The target was the phosphoesterase from Anaerococcus.

Target sequence: MKVLVVSDTHGYVDDVLKFLNTNKVNLIIHAGDFSEDALKIKSISGIKTLRVKGNNDYLDNTSPDQRIINIYNHRILLVHGHKENVYYSKNSLIDKAIENECEMVIFGHTHTYCEDYDENFNIILLNPGSVSLPRDMIKSMAMIEINDYIKIKKICIN

Starting minibinder: MKEKLIEILVILEEGINRYYFRVPEDATDEEILERGKEILRQILRALEDEVVEEALVRVNGEWVRVPFKELFPDGDYEFLFKRVR

Backbone model:
């Protein structure tokens, strides 16, 4: 199963849609800012899109603040990261993953790509960065391929 | 007036969604549950391609299951069990 992971699109979805024109995916995960962009991607692409509220999604009354996503036997936590203080540390993300028995956390907020692994608790941490407003100078998304294990590939947009 | 956060869970076949909403700090259990039902109606009608198993509101520290018939008394809730192609 191929999953495209995006975050912090901030009203700009053109590069996501361009990627989807030439790359088949089964599912899209949007980590917030703006949850409305996830609706637009779903509407245009027709691909199932899971979303959460970001810190700028004040008027969204229908997106969840947090999700647990089950794909096969893989349990994945999805949050935007603003309530978890992810600029400060990843500790709250790890704590929430343990509490919810998740092996992976997908988050956003920082506009910086992060692919990390907590060896103490065997938790994967993924931030796809921002496809539109990167703070690490590179527009990015992530592709995850899920079967018996999770494989992550960074997607850079020039 | 001071407010407090109340939790909603929607249990899906493929996951769990958590939502927060605000109520006055002095809201009664009944006011919290009725507000939670109002929000659940909006949330559940906005879901697509997801099969809903349960809906719950956190009331006074305990999870209260909300039957779909209480949310949609005219029986118009089959959309919660339909998977889009």
């Amino acid at each position: 199963m191929k999953v495209l992971v995006v975050s912090d699109t901030h009203g700009y979805v053109d590069d996501v849609l361009k990627f989807l024109n030439t790359n088949k995916v089964n599912l899209i995960i949007h980590a917030g800012d703006f949850s409305e962009d996830a609706l637009k991607i779903k509407s245009i692409s027709g691909i199932k899109t899971l979303r959460v509220k970001g810190n700028n999604d004040y008027l969204d009354n229908t997106s969840p603040d947090q999700r647990i996503i089950n794909i096969y036997n893989h349990r994945i936590l999805l949050v935007h990261g603003h309530k978890e203080n992810v600029y400060y540390s990843k500790n709250s993300l790890i704590d929430k993953a343990i509490e919810n028995e998740c092996e992976m956390v997908i988050f956003g907020h920082t506009h910086t790509y992060c692919e990390d692994y907590d060896e103490n608790f065997n938790i994967i941490l993924l931030n796809p960065g921002s496809v539109s407003l990167p703070r690490d100078m590179i527009k990015s998304m992530a592709m995850i391929e899920i079967n018996d294990y999770i494989k992550i590939k960074k997607i850079c947009i020039n | 007036m001071k407010e407090k956060l109340i939790e909603i869970l929607v249990i899906l076949e493929e996951g769990i969604n958590r939502y927060y909403f605000r109520v006055p700090e002095d809201a009664t259990d009944e006011e919290i549950l009725e507000r939670g039902k109002e929000i659940l109606r909006q949330i559940l009608r906005a879901l697509e391609d997801e099969v809903v198993e349960e809906a719950l509101v956190r009331v006074n520290g305990e999870w209260v299951r909300v039957p779909f018939k209480e949310l949609f008394p005219d029986g118009d809730y089959e959309f919660l069990f339909k998977r889009v192609r």

Every structure and outcome here came from computation, with nothing measured at the bench.

We begin with D49->S. The binder's D49 sat in a loop, where it formed a salt bridge with the target's K42, lay against K48 and made a backbone hydrogen bond to that lysine. This candidate was predicted to bind worse. Serine kept no lasting contact with the target, presumably because a short, neutral side chain offered the lysines little attraction.

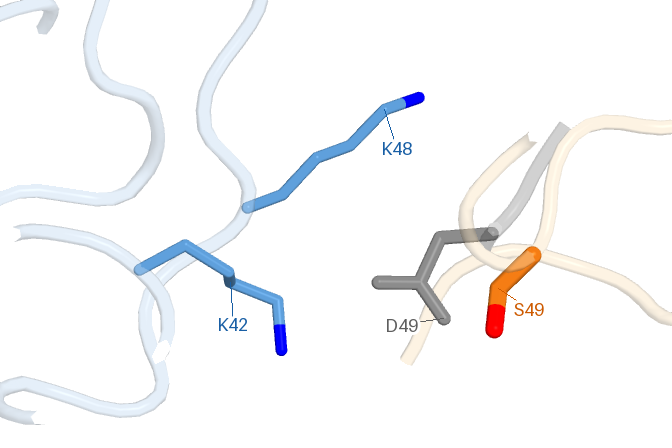
D49->S near the target's K42 and K48, with the old side chain in gray, the new one in orange and target residues in blue. These views use one predicted model apiece and draw its polar contacts as dashes; the text follows the consensus of the predictions, so the two can differ.

Next came R18->M, in the binder's second strand. R18 made backbone-to-backbone hydrogen bonds with the target's D65 and Q66, and rested against Q66. The modelled interaction got stronger, and this candidate became the parent sequence. Methionine made the same contacts, so they do not explain the gain. Perhaps an uncharged side chain was easier to accommodate along a target strand that carries its own positive charge at R67.

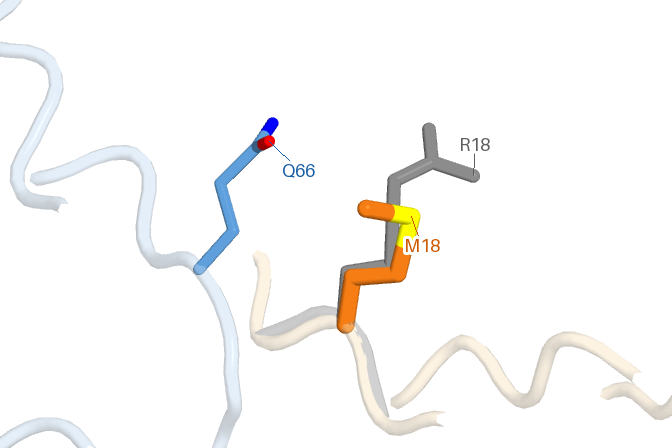
R18->M beside the target's Q66.

One position back along the strand, the mutation was N17->D. The binder's N17 nestled against the target's P64 and R67 and hydrogen-bonded to the arginine. The calculation strongly disfavored the change. Yet aspartate still touched both residues, and now formed a salt bridge with R67, so the contacts alone give no explanation. Possibly stripping water from a charged group cost more than the ion pair returned, especially with the binder's E50 already engaging that arginine.

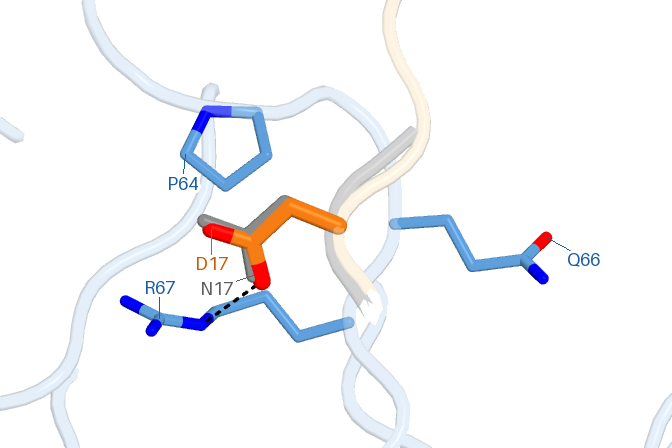
N17->D with the target's P64, Q66 and R67.

That brings us to E50 itself, and to E50->K. This loop glutamate reached the target's R67 through a salt bridge. The candidate was predicted to bind far worse, and could not be placed on the target with any confidence. We therefore have no new contacts to read, but reversing the charge would remove the bridge and could add repulsion from R67.

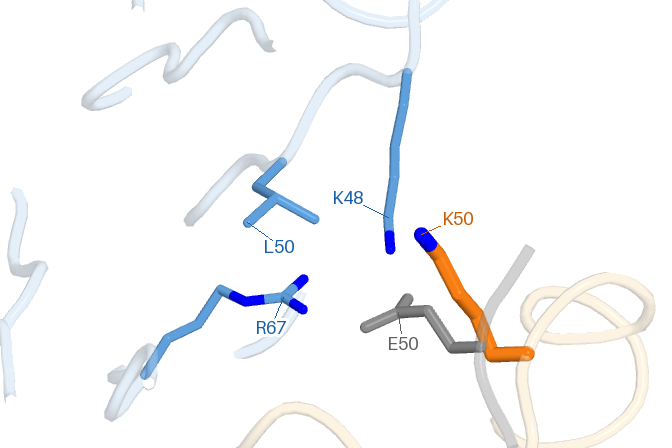
E50->K, laid onto the earlier design's pose, with the target's K48, L50 and R67.

With E50->L, the same glutamate, still paired with R67 in the parent sequence, gave way to a neutral hydrocarbon. This was expected to reduce affinity sharply, and again no reliable binding arrangement emerged. Leucine brings no positive charge, so repulsion cannot be the whole story at this position. The simplest reading of both mutations is that the acid itself was needed.

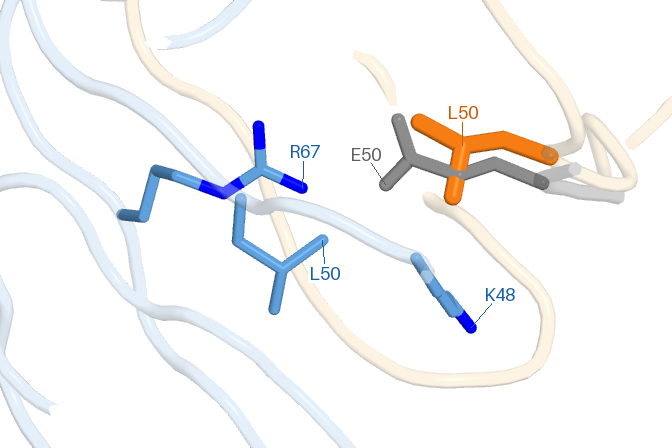
E50->L near the target's K48, L50 and R67.

In the same binder loop, E48->T replaced a glutamate that formed a salt bridge with the target's K42. The modelled interaction got weaker. Threonine did hydrogen-bond to K42, but a neutral hydroxyl was probably a poor substitute for a full negative charge facing a lysine.

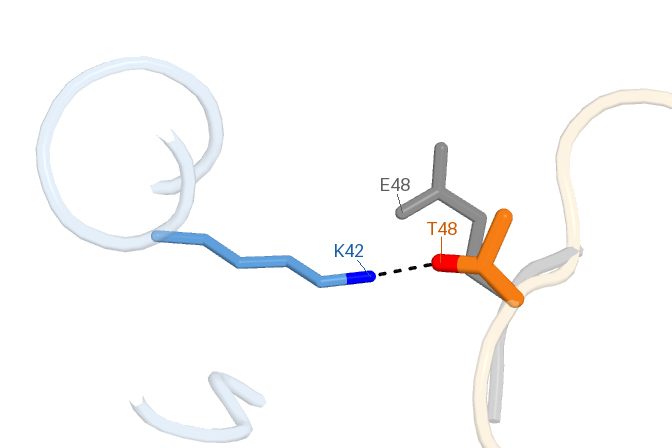
E48->T beside the target's K42.

Now to the binder's first helix, and I39->R. The isoleucine had no persistent contact with the target. The mutation was predicted to improve binding and joined R18->M in the parent sequence. Arginine reached N61 in a target loop, while elsewhere the binder's M18 stopped resting against Q66. The longer side chain likely helped by spanning a gap that isoleucine could not.

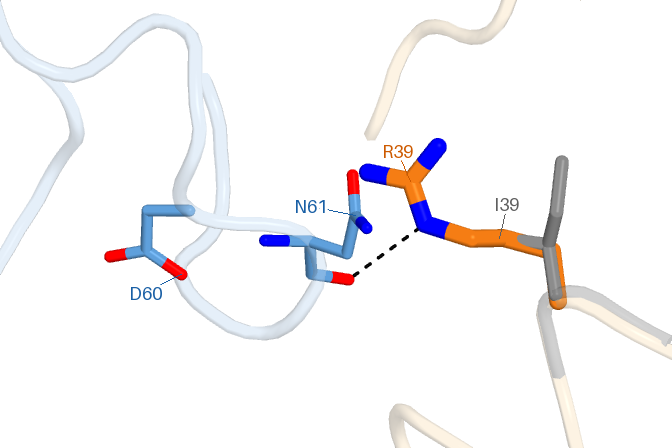
I39->R with the target's D60 and N61.

Back on the strand, the next candidate carried M18->I. At this point the methionine met the target only through backbone hydrogen bonds to D65 and Q66. Predicted binding was essentially unchanged, so methionine stayed. Isoleucine preserved those bonds and leaned against Q66, and the binder's Y20 gained a hydrogen bond to Q66. The extra contacts brought no evident benefit, which suggests that either uncharged side chain could support the backbone pairing.

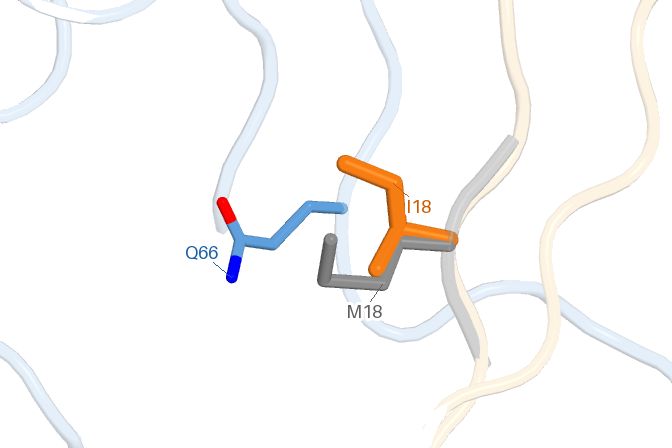
M18->I next to the target's Q66.

Then M18->E, E48->L and E50->T were made together. In the parent sequence, M18 paired through its backbone with the target's D65 and Q66, while E48 and E50 formed salt bridges with K42 and R67, respectively. The combination was predicted to impair binding severely, and yielded no trustworthy model of the complex. We cannot apportion the blame, although losing both loop acids is a plausible cause given the earlier single mutations. That leaves the effect of glutamate at position 18 unknown.

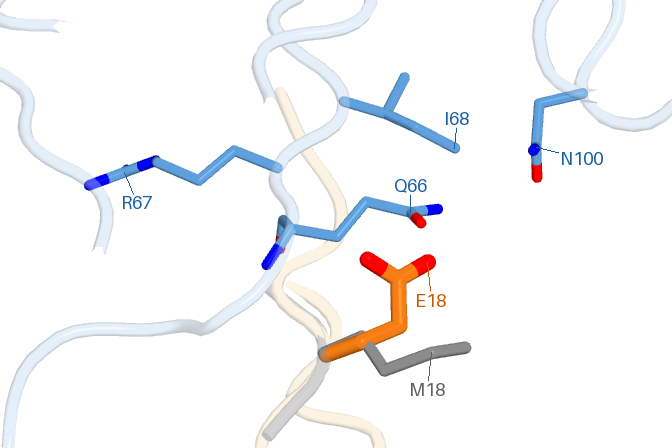
M18->E, laid onto the earlier design's pose, with the target's Q66, R67, I68 and N100.

Another candidate combined I16->D, Y20->H and D49->A. The binder's I16 lay against the target's I68 and shared backbone hydrogen bonding with it. Y20 touched D65 and made a backbone hydrogen bond to it, and D49 did likewise with K48. The calculation disfavored this set. Aspartate at 16 kept only the backbone link, histidine retained the tyrosine's contacts and added a hydrogen bond to D65, and alanine merely grazed K48. The loss of D49 is a reasonable suspect, recalling the serine there, but this candidate did not isolate it.

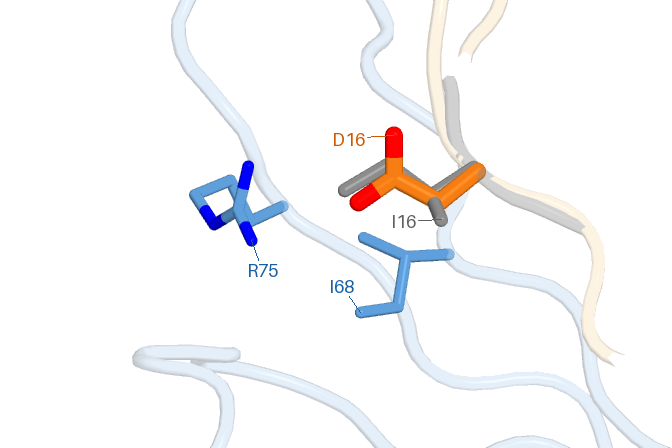
I16->D with the target's I68 and R75.

Consider now E14->S, I16->R and R39->N in combination. The binder's E14, in a loop, made backbone-to-backbone hydrogen bonding with the target's N70; I16 was both bonded to and nestled against I68; and R39 touched N61. This candidate was predicted to bind worse. The backbone links at 14 and 16 survived, and the binder's E50 gained a salt bridge with the target's K48. However, arginine at 16 lacked the close fit against I68, and asparagine at 39 had no stable contact. The shorter reach at 39 may have mattered, as may a positive charge at 16 near the target's R75, but the effects cannot be separated.

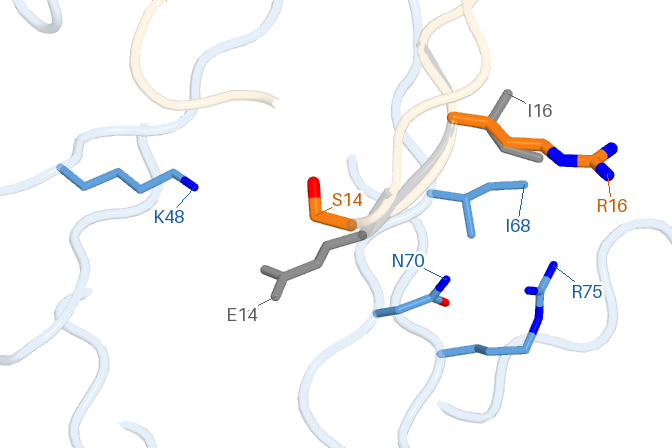
I16->R and E14->S with the target's K48, I68, N70 and R75.

The helix position was then changed alone, by R39->W, replacing the arginine that rested against the target's N61. The modelled interaction stayed about as strong, and arginine was retained. Tryptophan also reached N61, and the binder's Q42 came into contact with T62. Since a large neutral ring did about as well as arginine, reach probably mattered more here than charge.

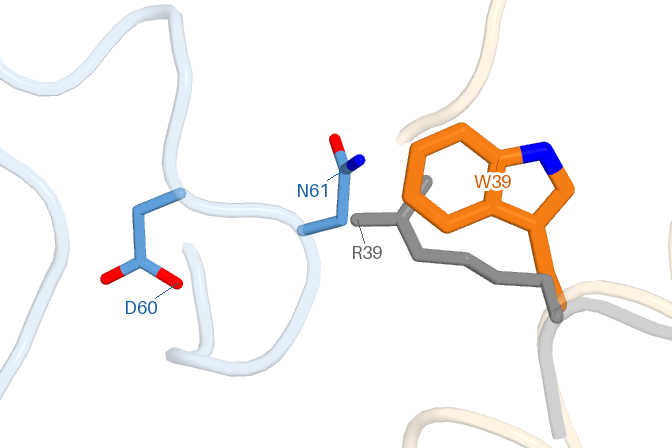
R39->W with the target's D60 and N61.

The following candidate brought together I16->S, Y20->S and K69->E. I16 and Y20 lay against the target's I68 and D65, respectively, each with backbone hydrogen bonding to its partner, while K69, in a binder loop, had no regular target contact. The set was expected to enhance affinity, and all three mutations entered the parent sequence. Both serines gave up the close packing but kept the backbone bonds, and S20 added a hydrogen bond to D65. E69 remained out of contact. The new bond may have helped, or a more negative binder may have suited this lysine- and arginine-bearing surface, but no single mutation can take the credit. The isoleucine's contact with I68, at least, appeared dispensable in this setting.

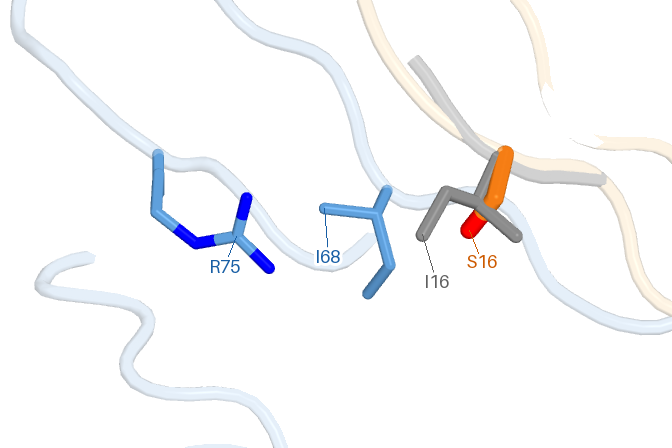
I16->S with the target's I68 and R75.

Returning to the acidic loop, E48->I altered the binder glutamate that still formed a salt bridge with the target's K42. The modelled interaction got much weaker. Isoleucine found no lasting partner, and the binder's D49 lost its contacts with the target's K48 while gaining a backbone hydrogen bond to K42. This suggests that E48 helped position the loop as well as supplying charge. Unlike threonine, isoleucine could not even offer the lysine a side-chain hydrogen bond.

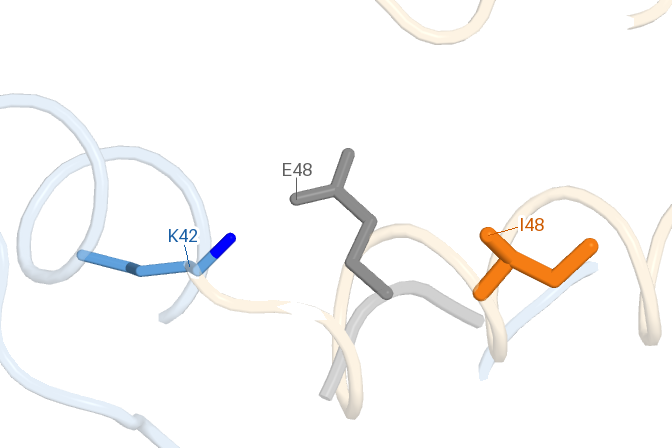
E48->I beside the target's K42.

M18->I was also tried in the serine-containing parent sequence, where M18 still made its backbone hydrogen bonds with the target's D65 and Q66. The calculation showed no real preference, so methionine remained. Isoleucine again kept those bonds and touched Q66, and this time the binder's Y19 picked up contact with T62. As before, the backbone pairing seemed to count for more than the added packing.

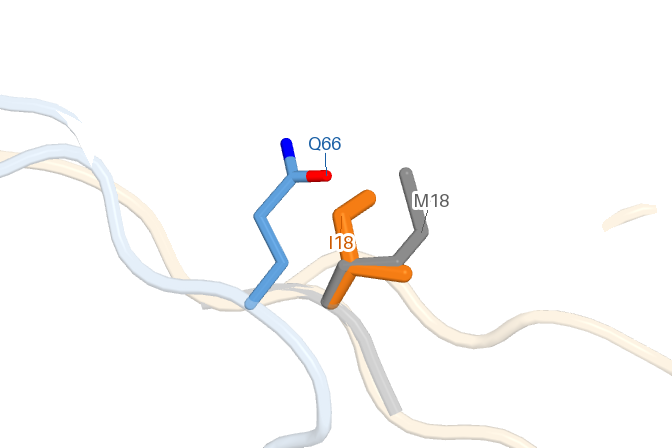
M18->I with the target's Q66, in the updated parent sequence.

The best design overall thus carried I16->S, R18->M, Y20->S, I39->R and K69->E. It was predicted to bind far better than the starting minibinder, with a confidently modelled interface.

Final sequence: MKEKLIEILVILEEGSNMYSFRVPEDATDEEILERGKERLRQILRALEDEVVEEALVRVNGEWVRVPFEELFPDGDYEFLFKRVR

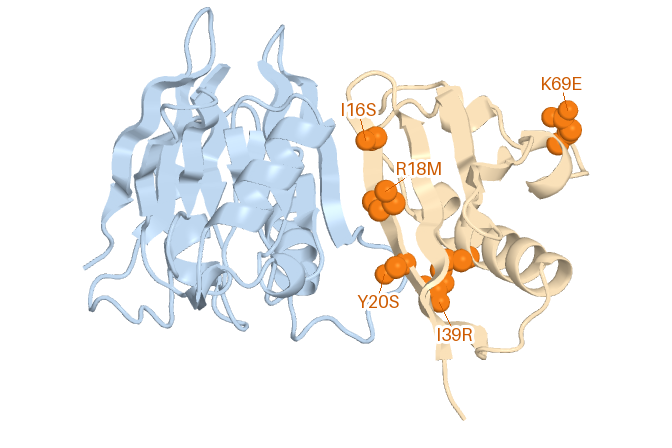
The whole final complex, with the target in pale blue, the binder in pale orange and the side chains that differ from the start as orange spheres.

So what does this target want from a binder? The predictions favored a strand paired with the target's own, with binder positions 14, 16, 18 and 20 making backbone hydrogen bonds along N70, I68, Q66 and D65. Methionine or isoleucine suited position 18 better than arginine. Serines at 16 and 20 were favored as a set with E69, whereas charged residues at 16 appeared only in disfavored combinations. At 17, neutral asparagine against P64 and R67 was much preferred to aspartate. Y19 lay against the target's S63 and P64, and A46 against T62, though neither was varied.

Beside the strand, the predictions favored an acidic binder loop, with E48 facing the target's K42, D49 facing K42 and K48, and E50 facing R67. On the helix, they favored a side chain at 39 large enough to reach N61, such as arginine or tryptophan. Above all, they argued against removing the loop's negative charges, particularly for a hydrophobic residue at 48 or 50 or a lysine at 50, and against assuming that an extra contact, even a salt bridge, means tighter predicted binding.